# Binder variants against an Oenococcus oeni AraC-type domain protein

The target was the AraC-type arabinose-binding/dimerisation domain-containing protein from Oenococcus oeni.

Target sequence: MNFYSVILEKTVLFYKGGEFTAHENWKHKRMFHKGDYEIILCVKGPIYIQLDQEQYVINAGEVLLIPPFINFFGYKNSTQGVDFYWLHFFQDSKNQKLISKKVI

Starting binder: MKVYRLRTDNGAEWRVLARNADEAARLLAYILVEERRANGVDLTDEEVAELIEEIRRKLEASPDGTVERPLN

Modelled complex:
Amino acid sequence: MNFYSVILEKTVLFYKGGEFTAHENWKHKRMFHKGDYEIILCVKGPIYIQLDQEQYVINAGEVLLIPPFINFFGYKNSTQGVDFYWLHFFQDSKNQKLISKKVI
Amino acid sequence: MKVYRLRTDNGAEWRVLARNADEAARLLAYILVEERRANGVDLTDEEVAELIEEIRRKLEASPDGTVERPLN
Repeated sequence: MNFYSVILEKTVLFYKGGEFTAHENWKHKRMFHKGDYEIILCVKGPIYIQLDQEQYVINAGEVLLIPPFINFFGYKNSTQGVDFYWLHFFQDSKNQKLISKKVI
Repeated sequence: MKVYRLRTDNGAEWRVLARNADEAARLLAYILVEERRANGVDLTDEEVAELIEEIRRKLEASPDGTVERPLN
């Protein structure tokens, strides 16, 4: 399991955010972010997310960073439902060191 | 700023904080658009604009800023 670091020497550009709830038997639909990052902050889990080939379990109080240009989806139902906050942001493209994922 | 809500299947709910119905409609529409695109359904710019406008109209008609997921 790998955590993803974002270089914060530059301004991040907030795009959107909110809260998602589901009462029972939920898994994340397949998604692909075309340039934005997403943070999921779990309030009620577990949430079961696969990023590319890596599977994660996000429990209450835990955070997942989803980088851009990666397929992700729920690989298992959250049978008791979920509650999480989600935030999307961009790195400033003029100083886009994060497109150099190999350097990070 | 106000909380706007999009309700989907099985009691699922997206909640966004937005300044007005126009901003909320764009945020909620792009959640749906991105979901569809990731699952192989590409929407044209015109289809996206129509979805945004549909959500915007429903949000403005809703006393509590809540809309049900548009069909198709």

All structures and changes in binding described here were predicted by computation, and none was measured.

## Strand 2 and helix 1

Trial 1 applied p.Arg15His + p.Glu35Tyr to the starting binder, the initial reference. Bottom line: poorer predicted binding. Binder Arg15, on strand 2, had packed against target Glu19 with a backbone hydrogen bond and a salt bridge, while binder Glu35, on helix 1, had rested against target Lys29 and Met31. The variant could not be placed reliably, and neither replacement could be blamed alone.

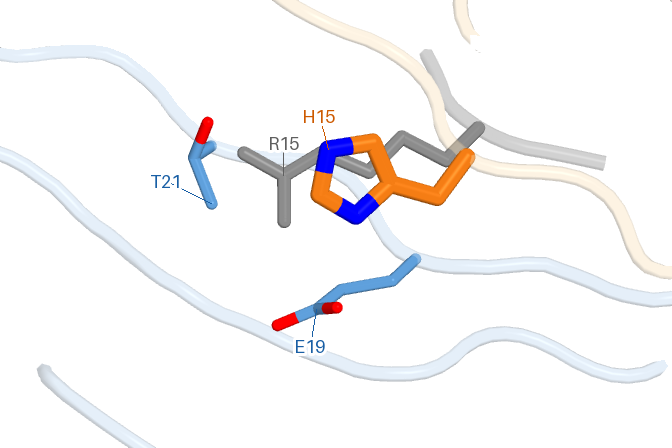
Binder p.Arg15His, with the old side chain gray, the new one orange, and target Glu19 and Thr21 blue. The close-ups each come from a single predicted structure, whose polar contacts are dashed; some don't hold up in repeat predictions, and the text doesn't count them.

With p.Val16Ile + p.Glu35Asp in place in trial 2, the target was predicted to be engaged about as well as by the reference, which was retained. Binder Ile16 kept valine's hydrophobic contact with target Trp86, but the shorter Asp35 only grazed target Lys29. Binder Ala38 shifted from target Met31 to Lys29, and packing against target Ala22 and Lys16 was lost without evident net cost.

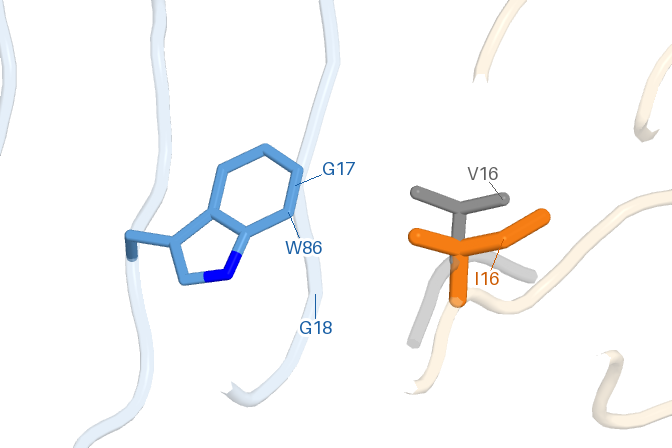
Binder p.Val16Ile beside target Gly17, Gly18 and Trp86.

Trial 3, p.Trp14Phe + p.Arg37Val, was worth a look because it hardly moved predicted binding. Binder Trp14 had spanned target Phe20 and Trp86, whereas phenylalanine reached only Phe20, which suggested that a smaller aromatic ring could suffice. Binder position 37 had no stable partner either way. Some packing on target Ala22 and Met31 also disappeared, and the pair was not kept.

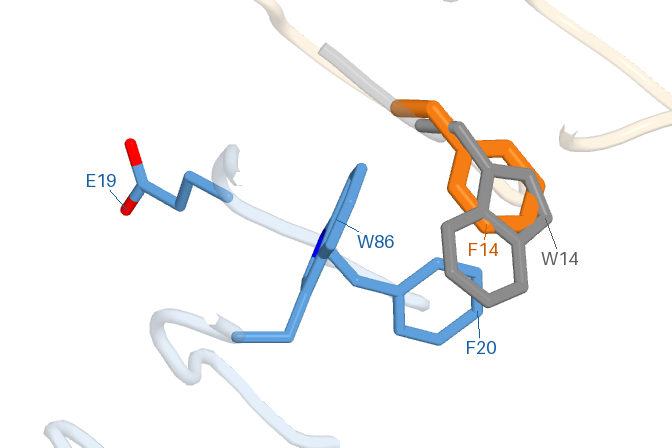
Binder p.Trp14Phe with target Glu19, Phe20 and Trp86.

The bottom line on p.Arg15Tyr, trial 4, was weaker predicted binding. Tyrosine could not supply arginine's positive charge opposite target Glu19, and its rigid ring may have been hard to accommodate. With no dependable model of the complex, that remained an inference.

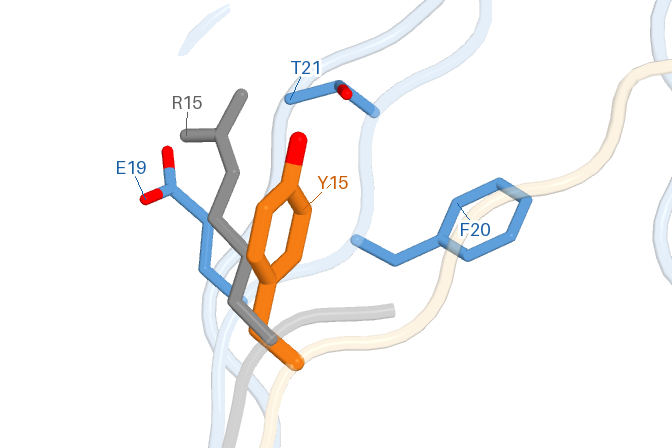
Binder p.Arg15Tyr laid onto the reference pose, near target Glu19, Phe20 and Thr21.

With p.Leu27Lys + p.Glu34Tyr in trial 5, modelled engagement was worse than for the reference. Binder Leu27 had leaned on target Lys16, where another lysine might be repelled. Binder Glu34 had touched target Met31 and hydrogen-bonded to target His33, though it also sat near the like charge of target Asp36. No trustworthy arrangement emerged to show what either new residue did.

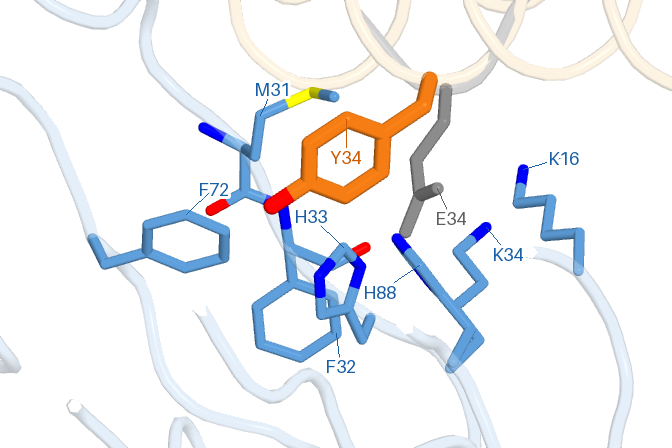
Binder p.Glu34Tyr overlaid on the reference pose, among target residues including Lys16, Met31 and His33.

Trial 6, p.Arg15Pro, deserved a look because it impaired predicted binding. Proline lacks the backbone NH used in strand pairing and tends to distort strands. It plausibly disturbed the backbone hydrogen bond to target Glu19 as well as removing the salt bridge, although the binder's placement was too uncertain to confirm this.

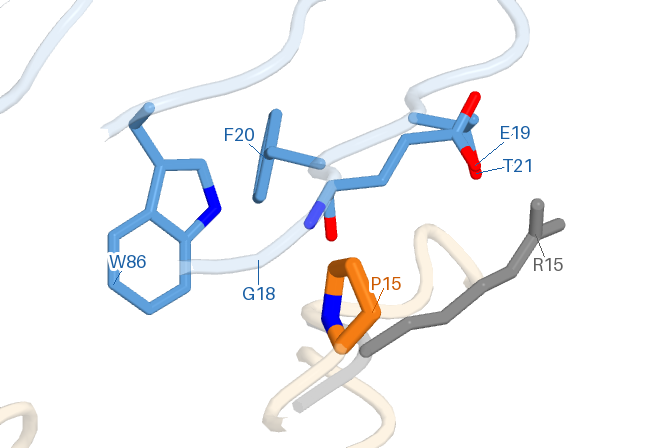
Binder p.Arg15Pro laid onto the reference pose, with target Gly18 through Thr21 and Trp86.

Bottom line on trial 7, p.Ala12Lys + p.Tyr30Glu: greatly improved predicted binding, and this variant became the reference. Binder Tyr30 had only brushed target Lys16, whereas Glu30 formed a salt bridge with it. Binder Lys12 kept alanine's contact with target Phe20 but not with target Ala22.

Elsewhere, binder Leu17 gained a backbone hydrogen bond to target Gly17, and binder Ala38 moved onto target Lys29. Binder Trp14 left target Trp86, and binder Glu35 and Ala38 left target Met31. The new charge pair and longer strand pairing were plausible causes of the gain, but the trial did not separate the two replacements.

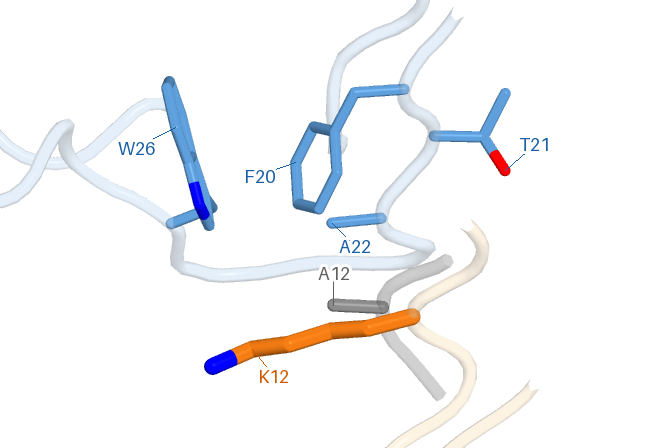
Binder p.Ala12Lys beside target Phe20, Thr21, Ala22 and Trp26.

With p.Glu13Ile + p.Arg15Thr in trial 8, the target was engaged about as well as by the new reference in the prediction, but in a different pose. Binder Glu13 and Arg15 had paired with the backbone of target Thr21 and Glu19. Now binder Ile13 skimmed target Gly17 through Glu19, while binder Thr15 lay against target Phe14 and bonded to the backbone of target Gly17. The strand had apparently found another register. The reference stayed.

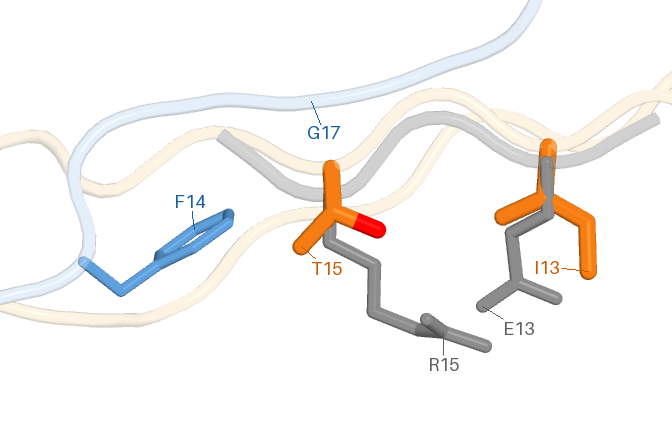
Binder p.Glu13Ile + p.Arg15Thr near target Phe14 and Gly17, with the old binder laid onto the new pose.

## The loop and the periphery

Trial 9, p.Asp42Glu, was of interest for leaving predicted binding essentially unchanged. This binder loop position kept its negative charge and made no lasting contact with the target at either side-chain length. The replacement was not carried forward.

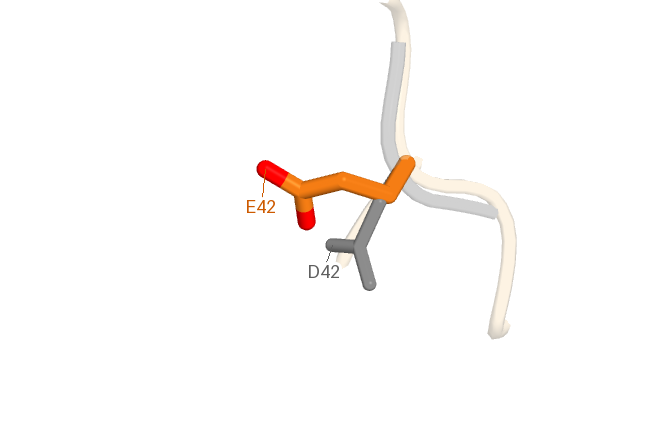
Binder p.Asp42Glu, with no target residue close enough to draw.

For p.Ala18Gln + p.Val48Ile in trial 10, the bottom line was similar predicted binding and no change of reference. Neither binder position, on strand 2 and helix 2 respectively, held a steady target contact before or after. Binder Trp14 regained target Trp86, while binder Leu17 lost its backbone bond to target Gly17.

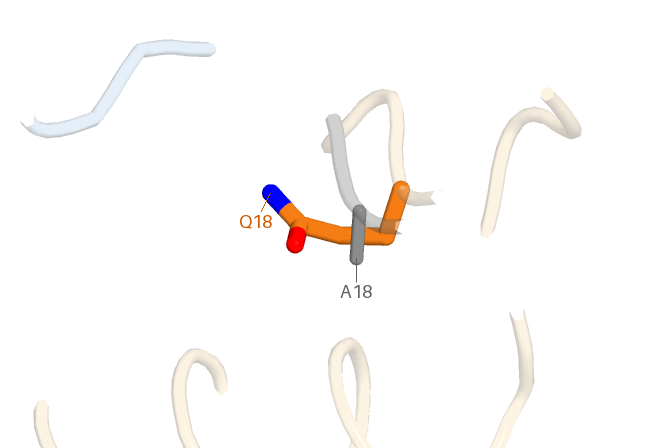
Binder p.Ala18Gln, with no target residue within drawing range.

## Helix 1 charges, the paired strand and the loop

With p.Glu30Asp + p.Glu35Gln in trial 11, predicted engagement fell below that of the reference. Binder Asp30, a methylene shorter than glutamate, no longer reached target Lys16. Binder Gln35 still lay against target Lys29 but, being neutral, lost the salt bridge that Glu35 made there in the reference. Either lost charge pair, or both, could have explained the decline.

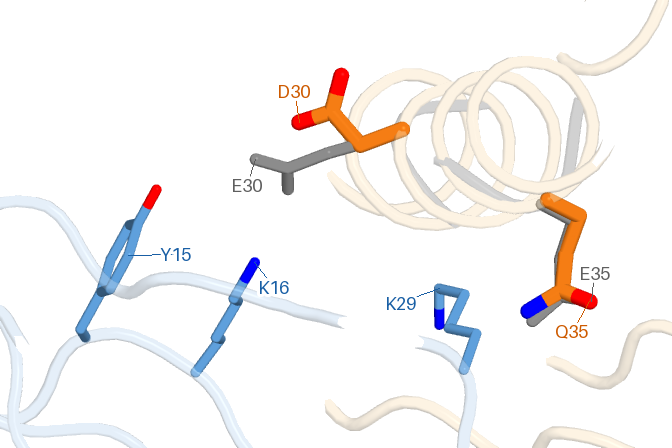
Binder p.Glu30Asp + p.Glu35Gln with target Tyr15, Lys16 and Lys29.

Trial 12, p.Glu13Asp + p.Arg15Ala, merited a look because predicted binding held about level, leaving the reference in place. The pose changed as in trial 8: binder Asp13 only brushed target Gly17 through Glu19, and binder Ala15 touched target Phe14 and paired with the backbone of target Gly17. Small residues at binder position 15 thus seemed compatible with a second register that did without the arginine salt bridge.

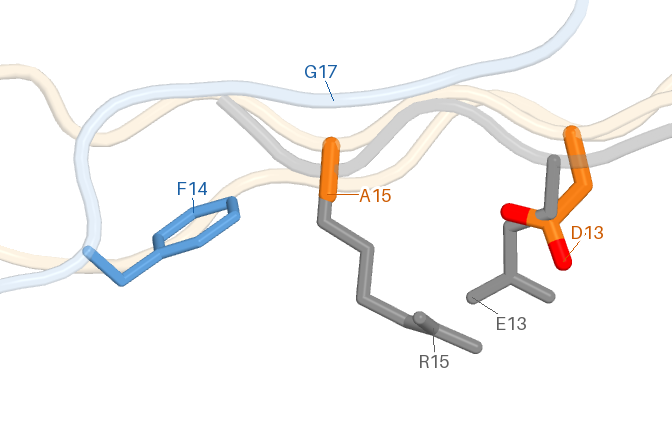
Binder p.Glu13Asp + p.Arg15Ala near target Phe14 and Gly17, with the old binder overlaid on the new pose.

Bottom line on p.Leu43Val, trial 13: improved predicted binding. It joined Lys12 and Glu30 in the new reference. Neither leucine nor valine at this binder loop position made a persistent contact with the target, so the contacts did not explain the gain.

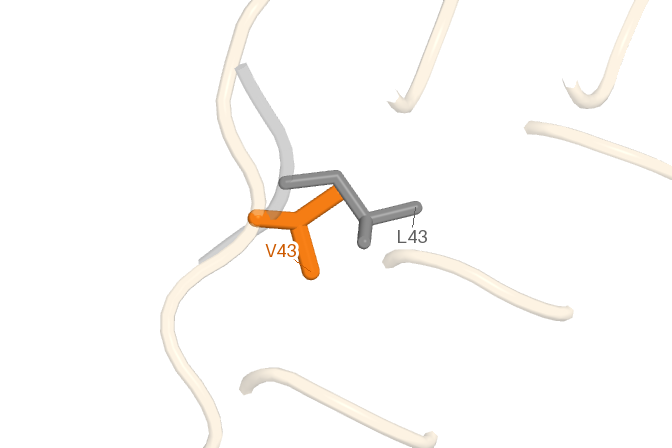
Binder p.Leu43Val, with no target residue near enough to show.

## Along strand 2 and helix 1

With p.Gly11Gln + p.Glu13Ser in trial 14, the target was predicted to be engaged far worse than by the reference. Binder Gly11 had lightly touched target Thr21 through His23, and Gln11 settled against that histidine. Binder Ser13 preserved the backbone bond to target Thr21. These contacts did not account for so large a drop. Glycine's backbone freedom may have mattered, but that replacement was not tested alone.

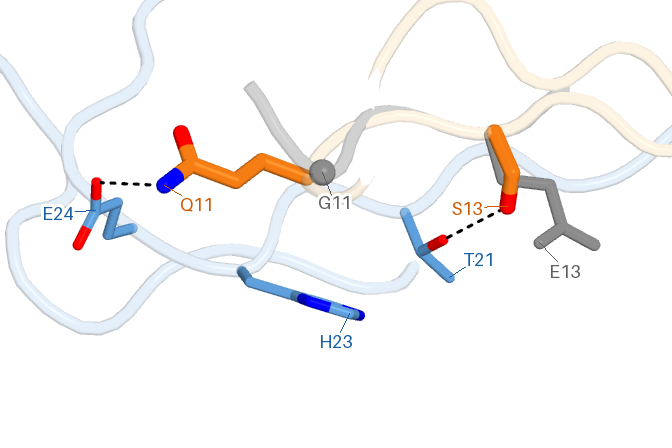
Binder p.Gly11Gln + p.Glu13Ser beside target Thr21, His23 and Glu24.

Trial 15, p.Lys12Arg + p.Leu27Gln, was worth noting because it scarcely shifted computed binding. Binder Arg12 reached target Ala22 and Trp26 in addition to Phe20, while polar Gln27 gave up most of leucine's contact with target Lys16. A gain and a loss may have cancelled, or neither mattered much. The pair was not adopted.

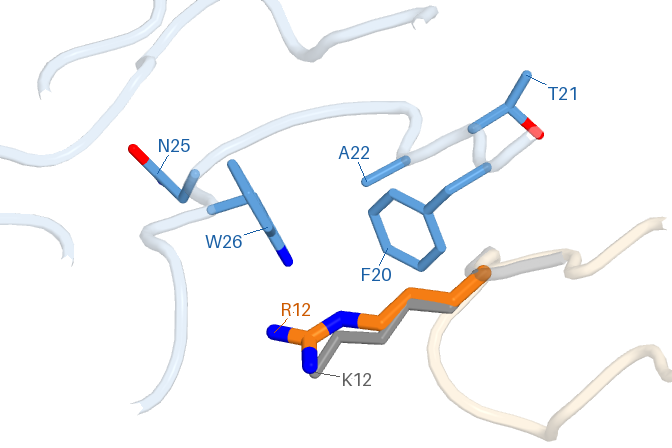
Binder p.Lys12Arg among target residues including Phe20, Ala22 and Trp26.

The bottom line on p.Glu30Trp, trial 16, was much poorer predicted binding. Binder Trp30 rested against target Lys16 and Met31 but could not form glutamate's salt bridge with the lysine. Since this replacement came alone, it showed that position 30 mattered and suggested that added packing was no substitute for a well-placed negative charge.

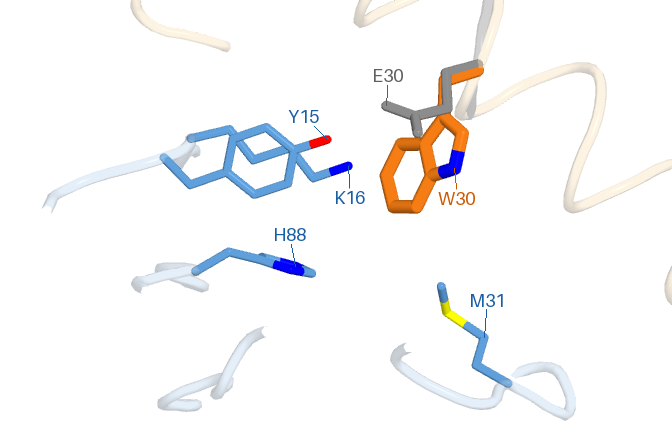
Binder p.Glu30Trp with target Tyr15, Lys16, Met31 and His88.

With p.Trp14Lys + p.Leu17Tyr in trial 17, modelled engagement was far worse than for the reference. Binder Trp14 had covered target Phe20, and binder Leu17 had paired with the backbone of target Gly17. A charged lysine might have suited the aromatic patch poorly, or tyrosine might have crowded the strand, but there was no reliable bound structure to decide between them.

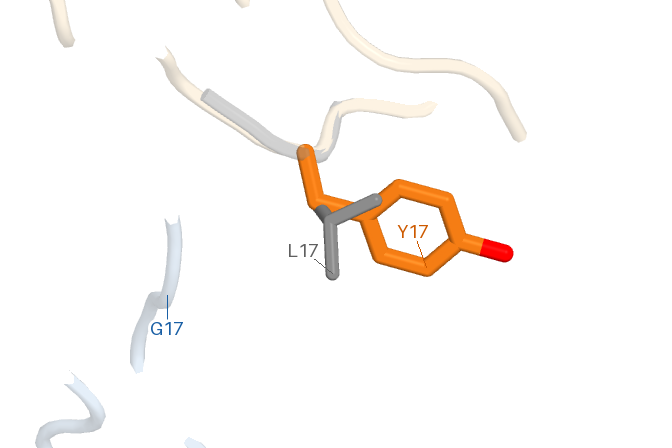
Binder p.Leu17Tyr laid onto the reference pose, beside target Gly17.

Trial 18, p.Ala21Asp + p.Glu30Tyr, was worth a look because it sharply impaired predicted binding. Binder position 21 had no stable target partner in either form, and restoring tyrosine at binder position 30 removed the salt bridge to target Lys16 with no steady contact in return. This agreed with trials 11 and 16, although an effect of Asp21 could not be excluded.

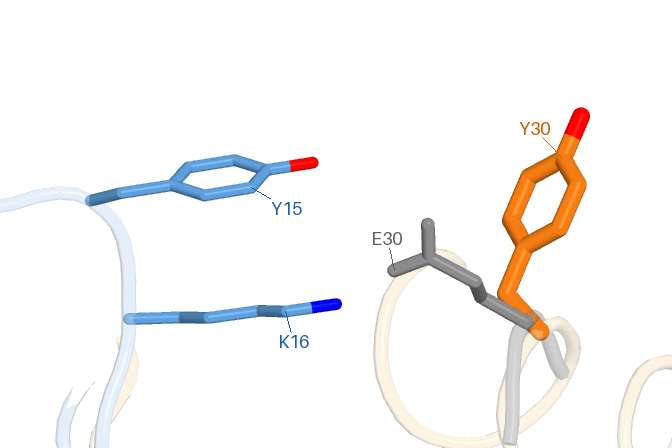
Binder p.Glu30Tyr near target Tyr15 and Lys16.

## The whole interface

The best design was that of trial 13, carrying p.Ala12Lys + p.Tyr30Glu + p.Leu43Val. Its predicted binding was far better than that of the starting binder, and its interface was modelled with confidence.

Final binder: MKVYRLRTDNGKEWRVLARNADEAARLLAEILVEERRANGVDVTDEEVAELIEEIRRKLEASPDGTVERPLN

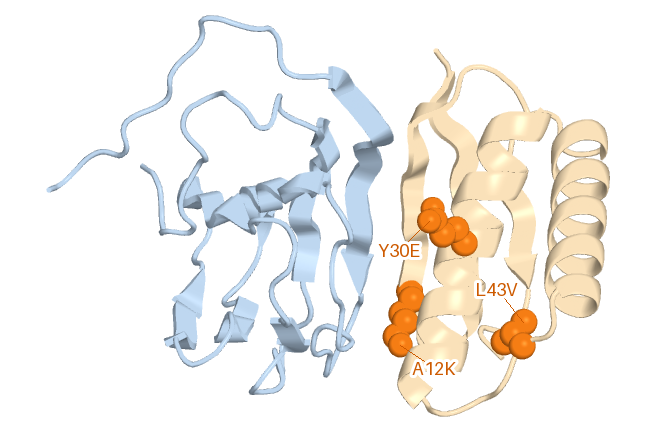
The final complex, with the target pale blue, the binder pale orange and the side chains of p.Ala12Lys + p.Tyr30Glu + p.Leu43Val as orange spheres.

The predictions favored a binder strand whose residues 13, 15 and 17 paired with the backbone of target Thr21, Glu19 and Gly17, with binder Arg15 adding a salt bridge to target Glu19. Target Phe20 was well served by lysine or arginine at binder position 12 and an aromatic ring at 14. Hydrophobic binder Val16 and Ile31 covered target Trp86.

On helix 1, the clearest preference was for glutamate at binder position 30, apparently offering both the charge and the reach to meet target Lys16. Binder Leu27 flanked that lysine, while binder Glu35 formed a salt bridge to target Lys29, with binder Glu34 and Ala38 packed alongside. Valine was favored over leucine at binder loop position 43, for no visible reason.

The predictions argued against aromatic residues at binder position 30 and against tyrosine or proline at 15, where small residues were tolerated in a shifted pose. On the less certain evidence of paired replacements, they also disfavored shortening binder Glu30, putting lysine at 14 or 27, and giving up binder Gly11.